The target is a type II toxin-antitoxin system RelE/ParE family toxin from Campylobacterota.

Target sequence: MKILCTETFEKQLKHILKPMANQNFEDTKKFKTYLDTILINIPTKAAKYKKSVYYDNENVKDVEYEQYTIVFYIDELNNSYVILGIFDKNN

Starting minibinder sequence: QSLTVYAFESKEELLFWSDLVFISVLNPGNKEAEKLKSKFKNSPDELSKKIKKIIKSMDKIAKKIGLNQ

Computed backbone of the complex, before any changes:
């Protein structure tokens, strides 16, 4: 079972974490720790997430956490999960 | 354009990559960043090089989900 992260997801995650860490390190650490739990469990929970509203594709799913949306793609042919992005849905 | 990815062989690689991302946004000399760095068996640079060399072009996937313009 493979998880892949795009460079876009990495850049978006850094853009979220940097100002958050400047404001409050401990809150950022808690956010990052819970995010890690979401990511490692995407393969086992993928069927429970709903079709993404951001992509016209039934295999792209949204995960909601606080004000953030994580978007991932289910690559059935390769039995893998591609994490496409993370963003603040209030922006 | 190709979809460039980090491909993880295990949950541990993903978690280490996530720690590297977090360290990268902390200020230089940050005490908590130094604590995080001490968790690696090898330097963070060594693990980062391993993960980055597992980069795949995903042209077919990008087309299917409409990422390429």
């Amino acid at each position: 079972m493979k998880i892949l992260c795009t460079e876009t997801f990495e850049k978006q995650l850094k853009h979220i974490l940097k100002p958050m860490a400047n404001q409050n390190f401990e809150d950022t650490k808690k956010f990052k720790t819970y995010l890690d739990t979401i990511l490692i469990n995407i393969p086992t929970k993928a069927a429970k997430y709903k079709k993404s509203v951001y992509y016209d594709n039934e295999n792209v799913k949204d995960v909601e956490y606080e004000q953030y949306t994580i978007v991932f793609y289910i690559d059935e042919l390769n039995n893998s999960y591609v994490i496409l992005g993370i963003f603040d849905k209030n922006n | 354009q190709s979809l460039t990815v980090y491909a993880f062989e295990s949950k541990e690689e993903l978690l280490f990559w996530s720690d590297l991302v977090f360290i990268s946004v902390l200020n230089p000399g940050n005490k908590e960043a130094e604590k995080l760095k001490s968790k690696f068996k090898n330097s963070p640079d060594e693990l980062s090089k391993k993960i980055k060399k597992i980069i795949k072009s995903m042209d077919k996937i990008a087309k299917k989900i409409g990422l390429n313009q």

All structures and outcomes here are computed predictions, untested by experiment.

## Variant 1: F22I

Relative to the starting design, F22I is predicted to bind far better. In the binder's first helix, Phe22 lies against target Phe25, Thr28, Lys29 and Lys32. The smaller Ile22 keeps Lys32 and meets target Leu17, and the binder shifts. Its Glu34 and Lys37 gain salt bridges to target Lys14 and Glu10, suggesting that the bulky ring obstructs a better placement. This variant becomes the incumbent.

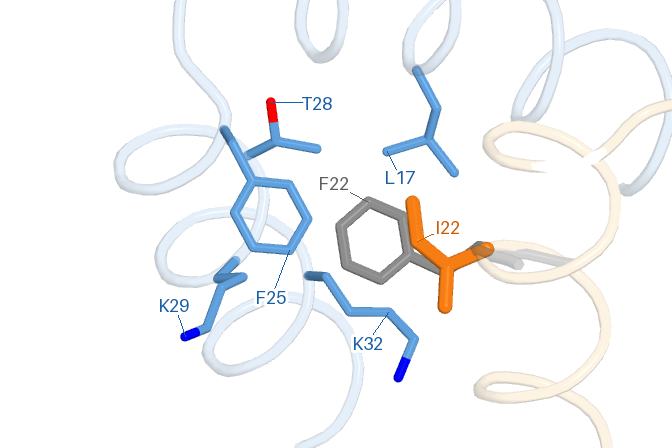
F22I, with the old side chain gray, the new one orange, and target Leu17, Phe25, Thr28, Lys29 and Lys32 blue. Throughout, dashed lines are the polar contacts of just the one model drawn; the discussion ignores those that don't recur across predictions.

## Variant 2: V25L+I61H

Against the incumbent, V25L+I61H loses on predicted affinity. First-helix Leu25 keeps valine's partners, target Lys14, Leu17 and Lys18, while third-helix His61 retains target Tyr54 but gives up Phe87. Poorer hydrophobic packing may be responsible, though neither replacement can be blamed alone.

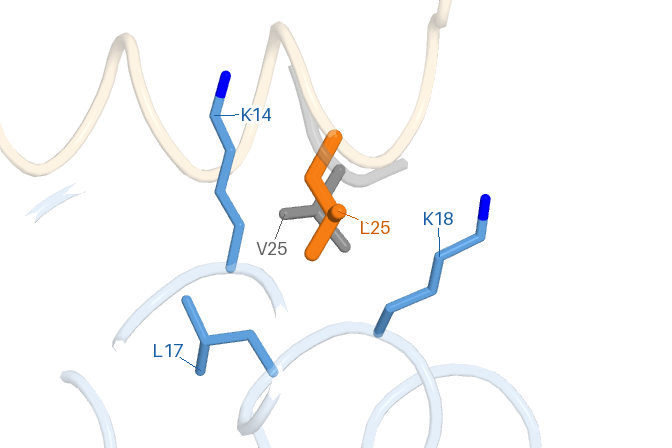
V25L beside target Lys14, Leu17 and Lys18.

## Variant 3: A62K+I65Y

Taken as a pair, A62K+I65Y is predicted to disfavor binding. Ala62 and Ile65, in the binder's third helix, both touch target Phe87, whereas neither new residue holds a lasting contact. That aromatic ring may prefer compact, nonpolar neighbors.

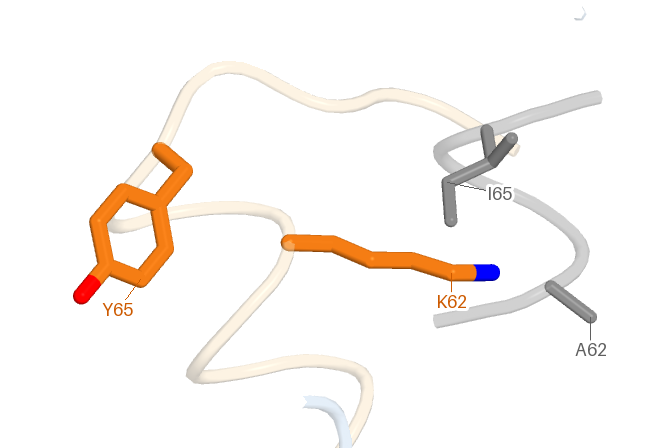
A62K+I65Y, with the old binder overlaid on the new pose and no target residue near enough to draw.

## Variant 4: I51Q

When I51Q is introduced, the modelled complex is about as tight as before. Third-helix Ile51 rests on target Tyr73, Asp75 and Val82, while glutamine hydrogen-bonds to Asp75. The polar bond plausibly offsets the lost packing, and the incumbent stays.

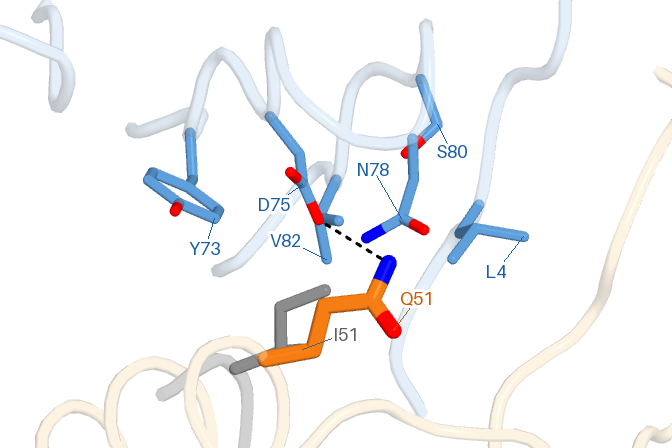
I51Q with nearby target residues, including Tyr73, Asp75 and Val82.

## Variant 5: K39S

Relative to the incumbent, K39S is expected to bind worse. Neither residue at this second-helix position steadily touches the target. Binder Met58 loses target Tyr54 and Leu84, but other contacts form, so the cause is unclear.

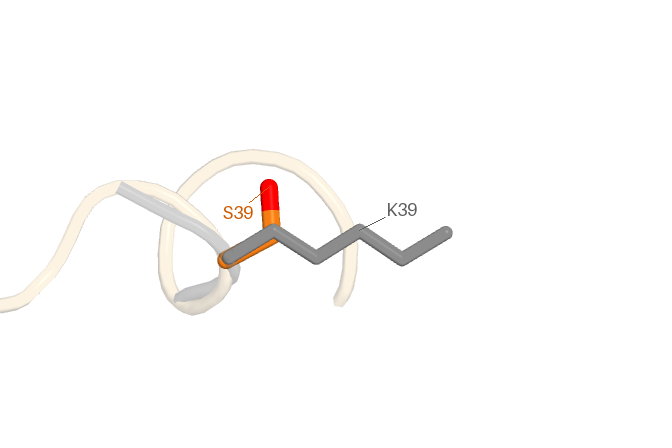
K39S, with no target residue near enough to draw.

## Variant 6: W17L

Against the incumbent, W17L loses heavily on predicted affinity. Trp17, in the binder's first helix, spreads across target Cys5, Phe9 and Glu10. With leucine, the binder cannot be placed reliably. A small aliphatic side chain presumably cannot cover the same surface as the broad ring.

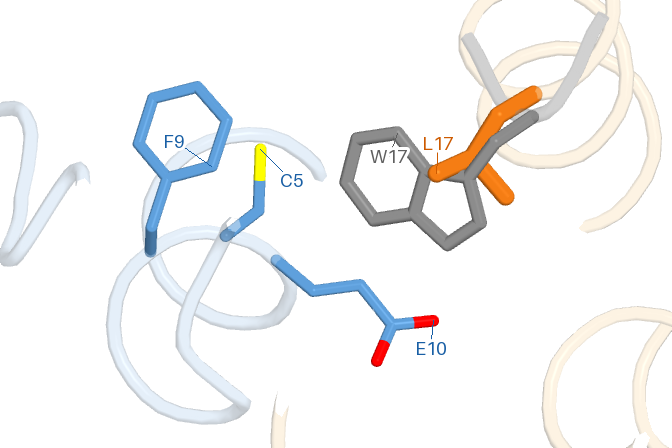
W17L beside target Cys5, Phe9 and Glu10.

## Variant 7: D19L

Taken on its own, D19L is predicted to disfavor binding strongly. First-helix Asp19 forms a salt bridge with target Lys32, despite sitting near the like-charged target Asp36. Leucine only grazes Lys32, and the binder moves. This charged patch seems poorly suited to a hydrophobic side chain.

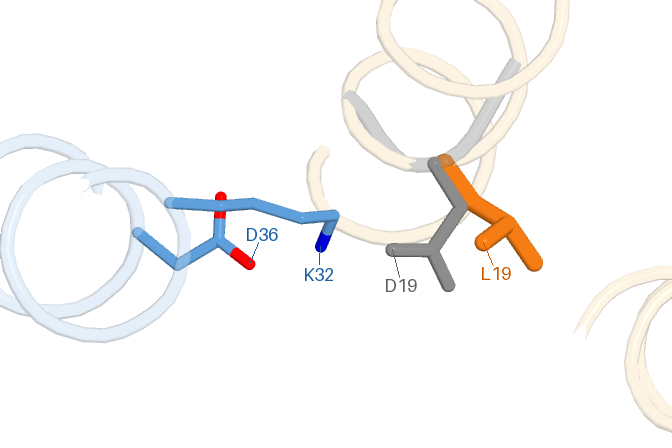
D19L beside target Lys32 and Asp36.

## Variant 8: E9F

When E9F is introduced, the modelled complex is far weaker. Glu9, in the loop after the binder's strand, pairs with target Lys2, which phenylalanine hardly reaches. The pose changes and binder Phe8 loses its packing against target Ile3, so the salt bridge may help anchor the strand.

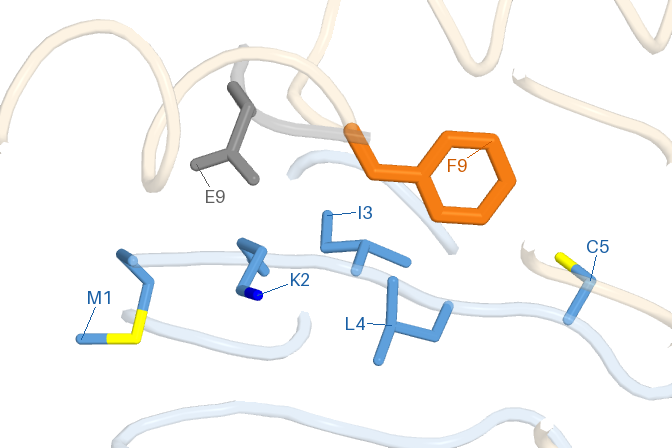
E9F beside target Met1 through Cys5.

## Variant 9: V5W+Y6I

Relative to the incumbent, V5W+Y6I is predicted to bind far worse. On the binder's strand, Trp5 keeps target Leu4 and Thr6 and adds Val82. Ile6 preserves the backbone hydrogen bond to target Cys5 but loses tyrosine's hydrogen bond and packing with target Glu10. Either that loss or the added bulk could underlie the result and the accompanying shift in pose.

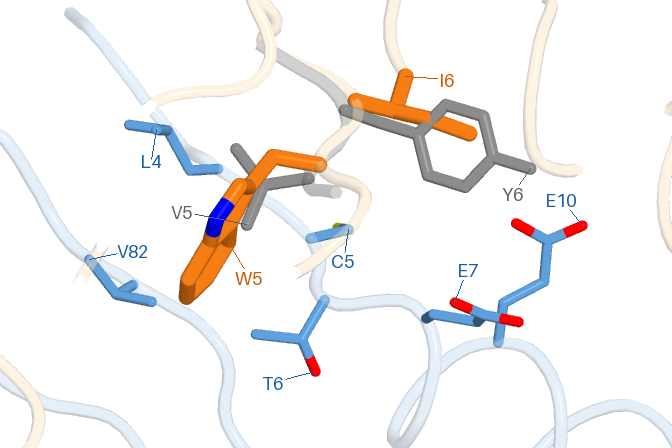
V5W+Y6I with target residues including Leu4, Cys5, Thr6, Glu10 and Val82.

## Variant 10: N42I

Against the incumbent, N42I loses by a wide margin on predicted affinity. This binder loop position has no lasting target contact before or after, yet the binder shifts. Direct contacts offer no explanation, though asparagine can adopt backbone shapes that are difficult for branched isoleucine.

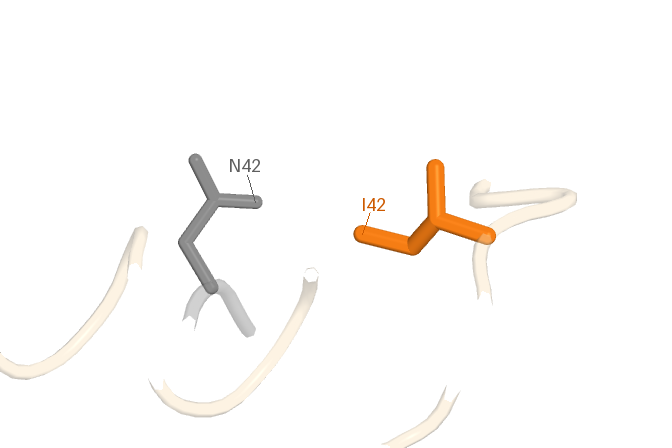
N42I, with the old binder overlaid on the new pose and no target residue near enough to draw.

## Variant 11: W17F+I51V

Taken together, W17F+I51V appears roughly binding-neutral in the prediction. Binder Phe17 keeps target Cys5 and Glu10 but loses Phe9, while Val51 only brushes isoleucine's former partners. Set beside W17L, this suggests that an aromatic ring is what position 17 needs. The incumbent is unchanged.

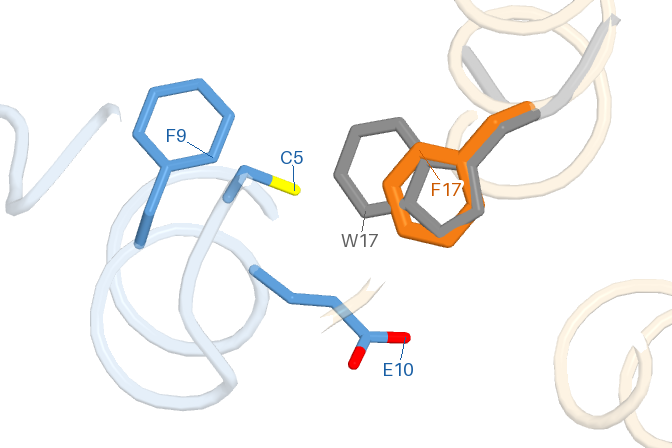
W17F beside target Cys5, Phe9 and Glu10.

## Variant 12: D19E+E34F

When D19E+E34F is introduced, predicted affinity is little different. Binder Glu19 remains near target Asp36 without bridging to Lys32. Second-helix Phe34 drops both an attraction to target Lys14 and a repulsion from Glu10, which may cancel. The contrast with D19L suggests that charge or polarity at position 19 matters more than the particular bridge. Neither replacement is kept.

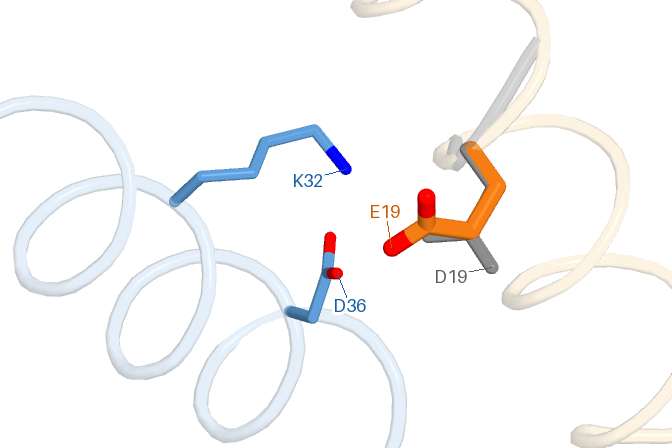
D19E beside target Lys32 and Asp36.

## Variant 13: M58F+D59N

Relative to the incumbent, M58F+D59N is expected to bind better. In the third helix, Phe58 keeps methionine's hydrophobic partners, target Val71, Leu84 and Phe87, and trades Tyr54 for Gly85. Binder Asn59 preserves the hydrogen bond to target Thr8 while shedding a negative charge. Either change could help, and both pass into the new incumbent.

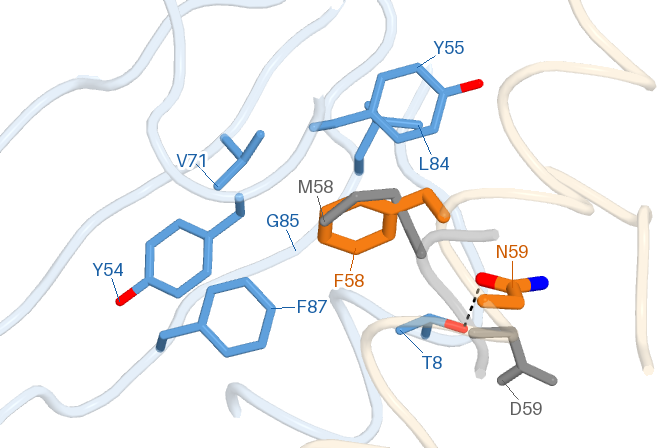
M58F+D59N with target residues including Thr8, Val71, Leu84, Gly85 and Phe87.

## Variant 14: I51Q+F58M

Against the incumbent, I51Q+F58M roughly ties on predicted affinity. Binder Gln51 gives up target Val82 and hydrogen-bonds to Asp75, while Met58 regains target Tyr54 in place of Gly85. The ring at position 58 thus looks dispensable here, though the incumbent stands.

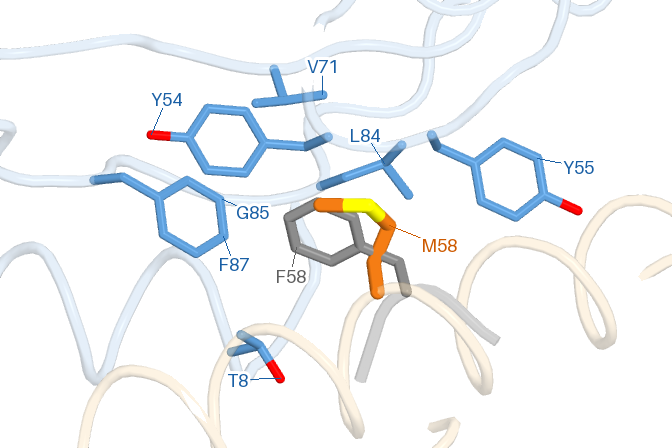
F58M with target residues including Tyr54, Val71, Leu84, Gly85 and Phe87.

## Variant 15: I22F+F58M

Taken as a pair, I22F+F58M is predicted to disfavor binding strongly. Binder Phe22 leaves target Leu17 for Phe25, Thr28 and Lys29, the pose shifts, and binder Met58 touches only target Val82. Since methionine is tolerated in the previous variant, the ring at position 22 is the likelier cause.

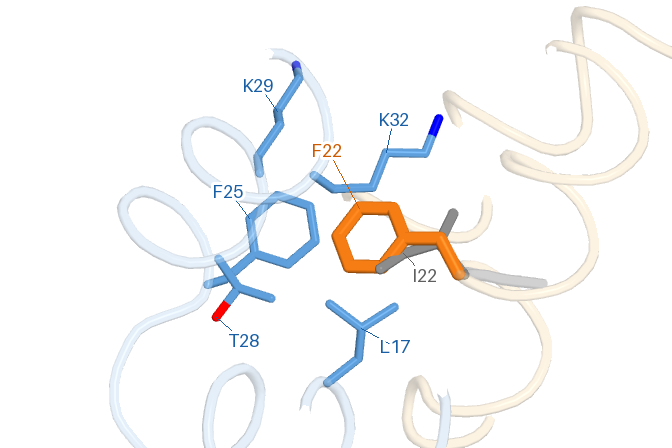
I22F beside target Leu17, Phe25, Thr28, Lys29 and Lys32.

## Variant 16: I51Q

When I51Q alone enters the current incumbent, the modelled complex is about equally tight. Glutamine loses target Val82 but hydrogen-bonds to Asp75 and Ser80, apparently another even trade, and Ile51 stays. This implies that F58M is also near neutral in variant 14, pointing indirectly to Asn59 for the gain in variant 13, although its unchanged contact does not show why.

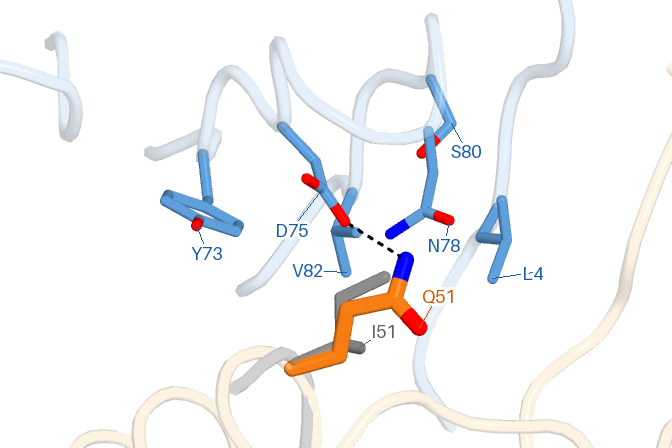
I51Q with nearby target residues, including Asp75, Ser80 and Val82.

## Variant 17: T4R+A7W

Relative to the incumbent, T4R+A7W is predicted to bind far worse. In the binder's opening loop, Arg4 turns threonine's simple contact with target Glu7 into a salt bridge and a backbone hydrogen bond. On the strand, Trp7 presses against target Lys2 and Leu4, which alanine only skims. However, binder Ser2 and Glu9 lose their bonds to target Glu7 and Lys2, so the larger residues may displace more useful interactions than they add.

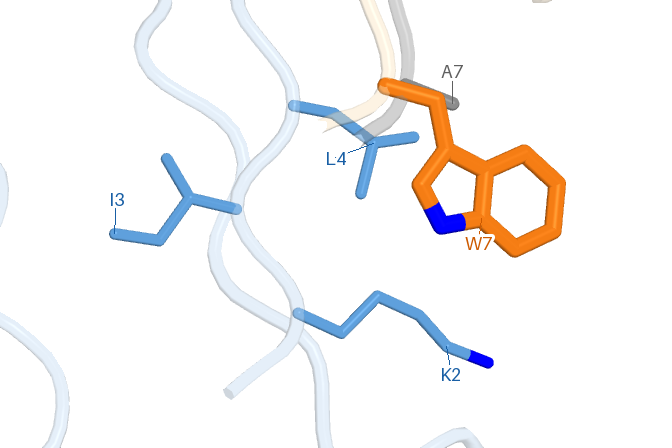
A7W beside target Lys2, Ile3 and Leu4.

## The resulting design

The best design is variant 13, which carries F22I+M58F+D59N and is predicted to bind far better than the start.

Final sequence: QSLTVYAFESKEELLFWSDLVIISVLNPGNKEAEKLKSKFKNSPDELSKKIKKIIKSFNKIAKKIGLNQ

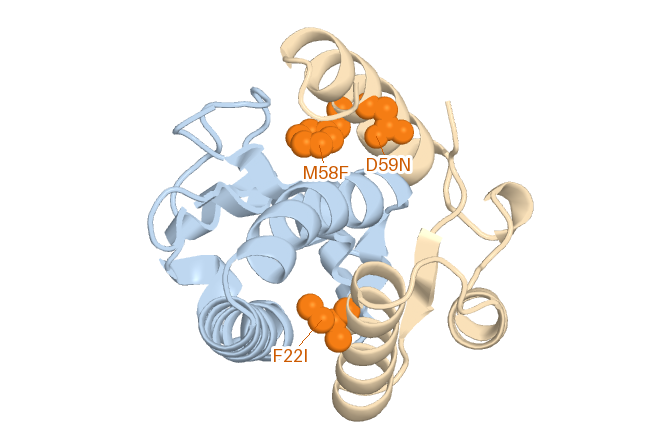
The final complex, with the target pale blue, the binder pale orange and side chains that differ from the start as orange spheres.

## What this target wants

The predictions favor a binder strand whose Tyr6 and Phe8 pair with the backbone of target Cys5 and Ile3, followed by an acidic Glu9 facing target Lys2. In the first helix, they favor an aromatic residue at 17, an acidic one at 19 and compact, hydrophobic isoleucine at 22, against target Leu17.

In the third helix, they favor phenylalanine or methionine at 58 and nonpolar residues at 61, 62 and 65, covering the patch around target Tyr54, Tyr55, Leu84 and Phe87. Neutral Asn59 appears to suit target Thr8, while binder position 51 accepts either packing or hydrogen bonding.

The predictions argue against phenylalanine at 22, hydrophobic replacements at 9 and 19, and the tested pairs that put tryptophan on the strand. They also favor keeping binder Lys39 and Asn42, even though neither steadily touches the target.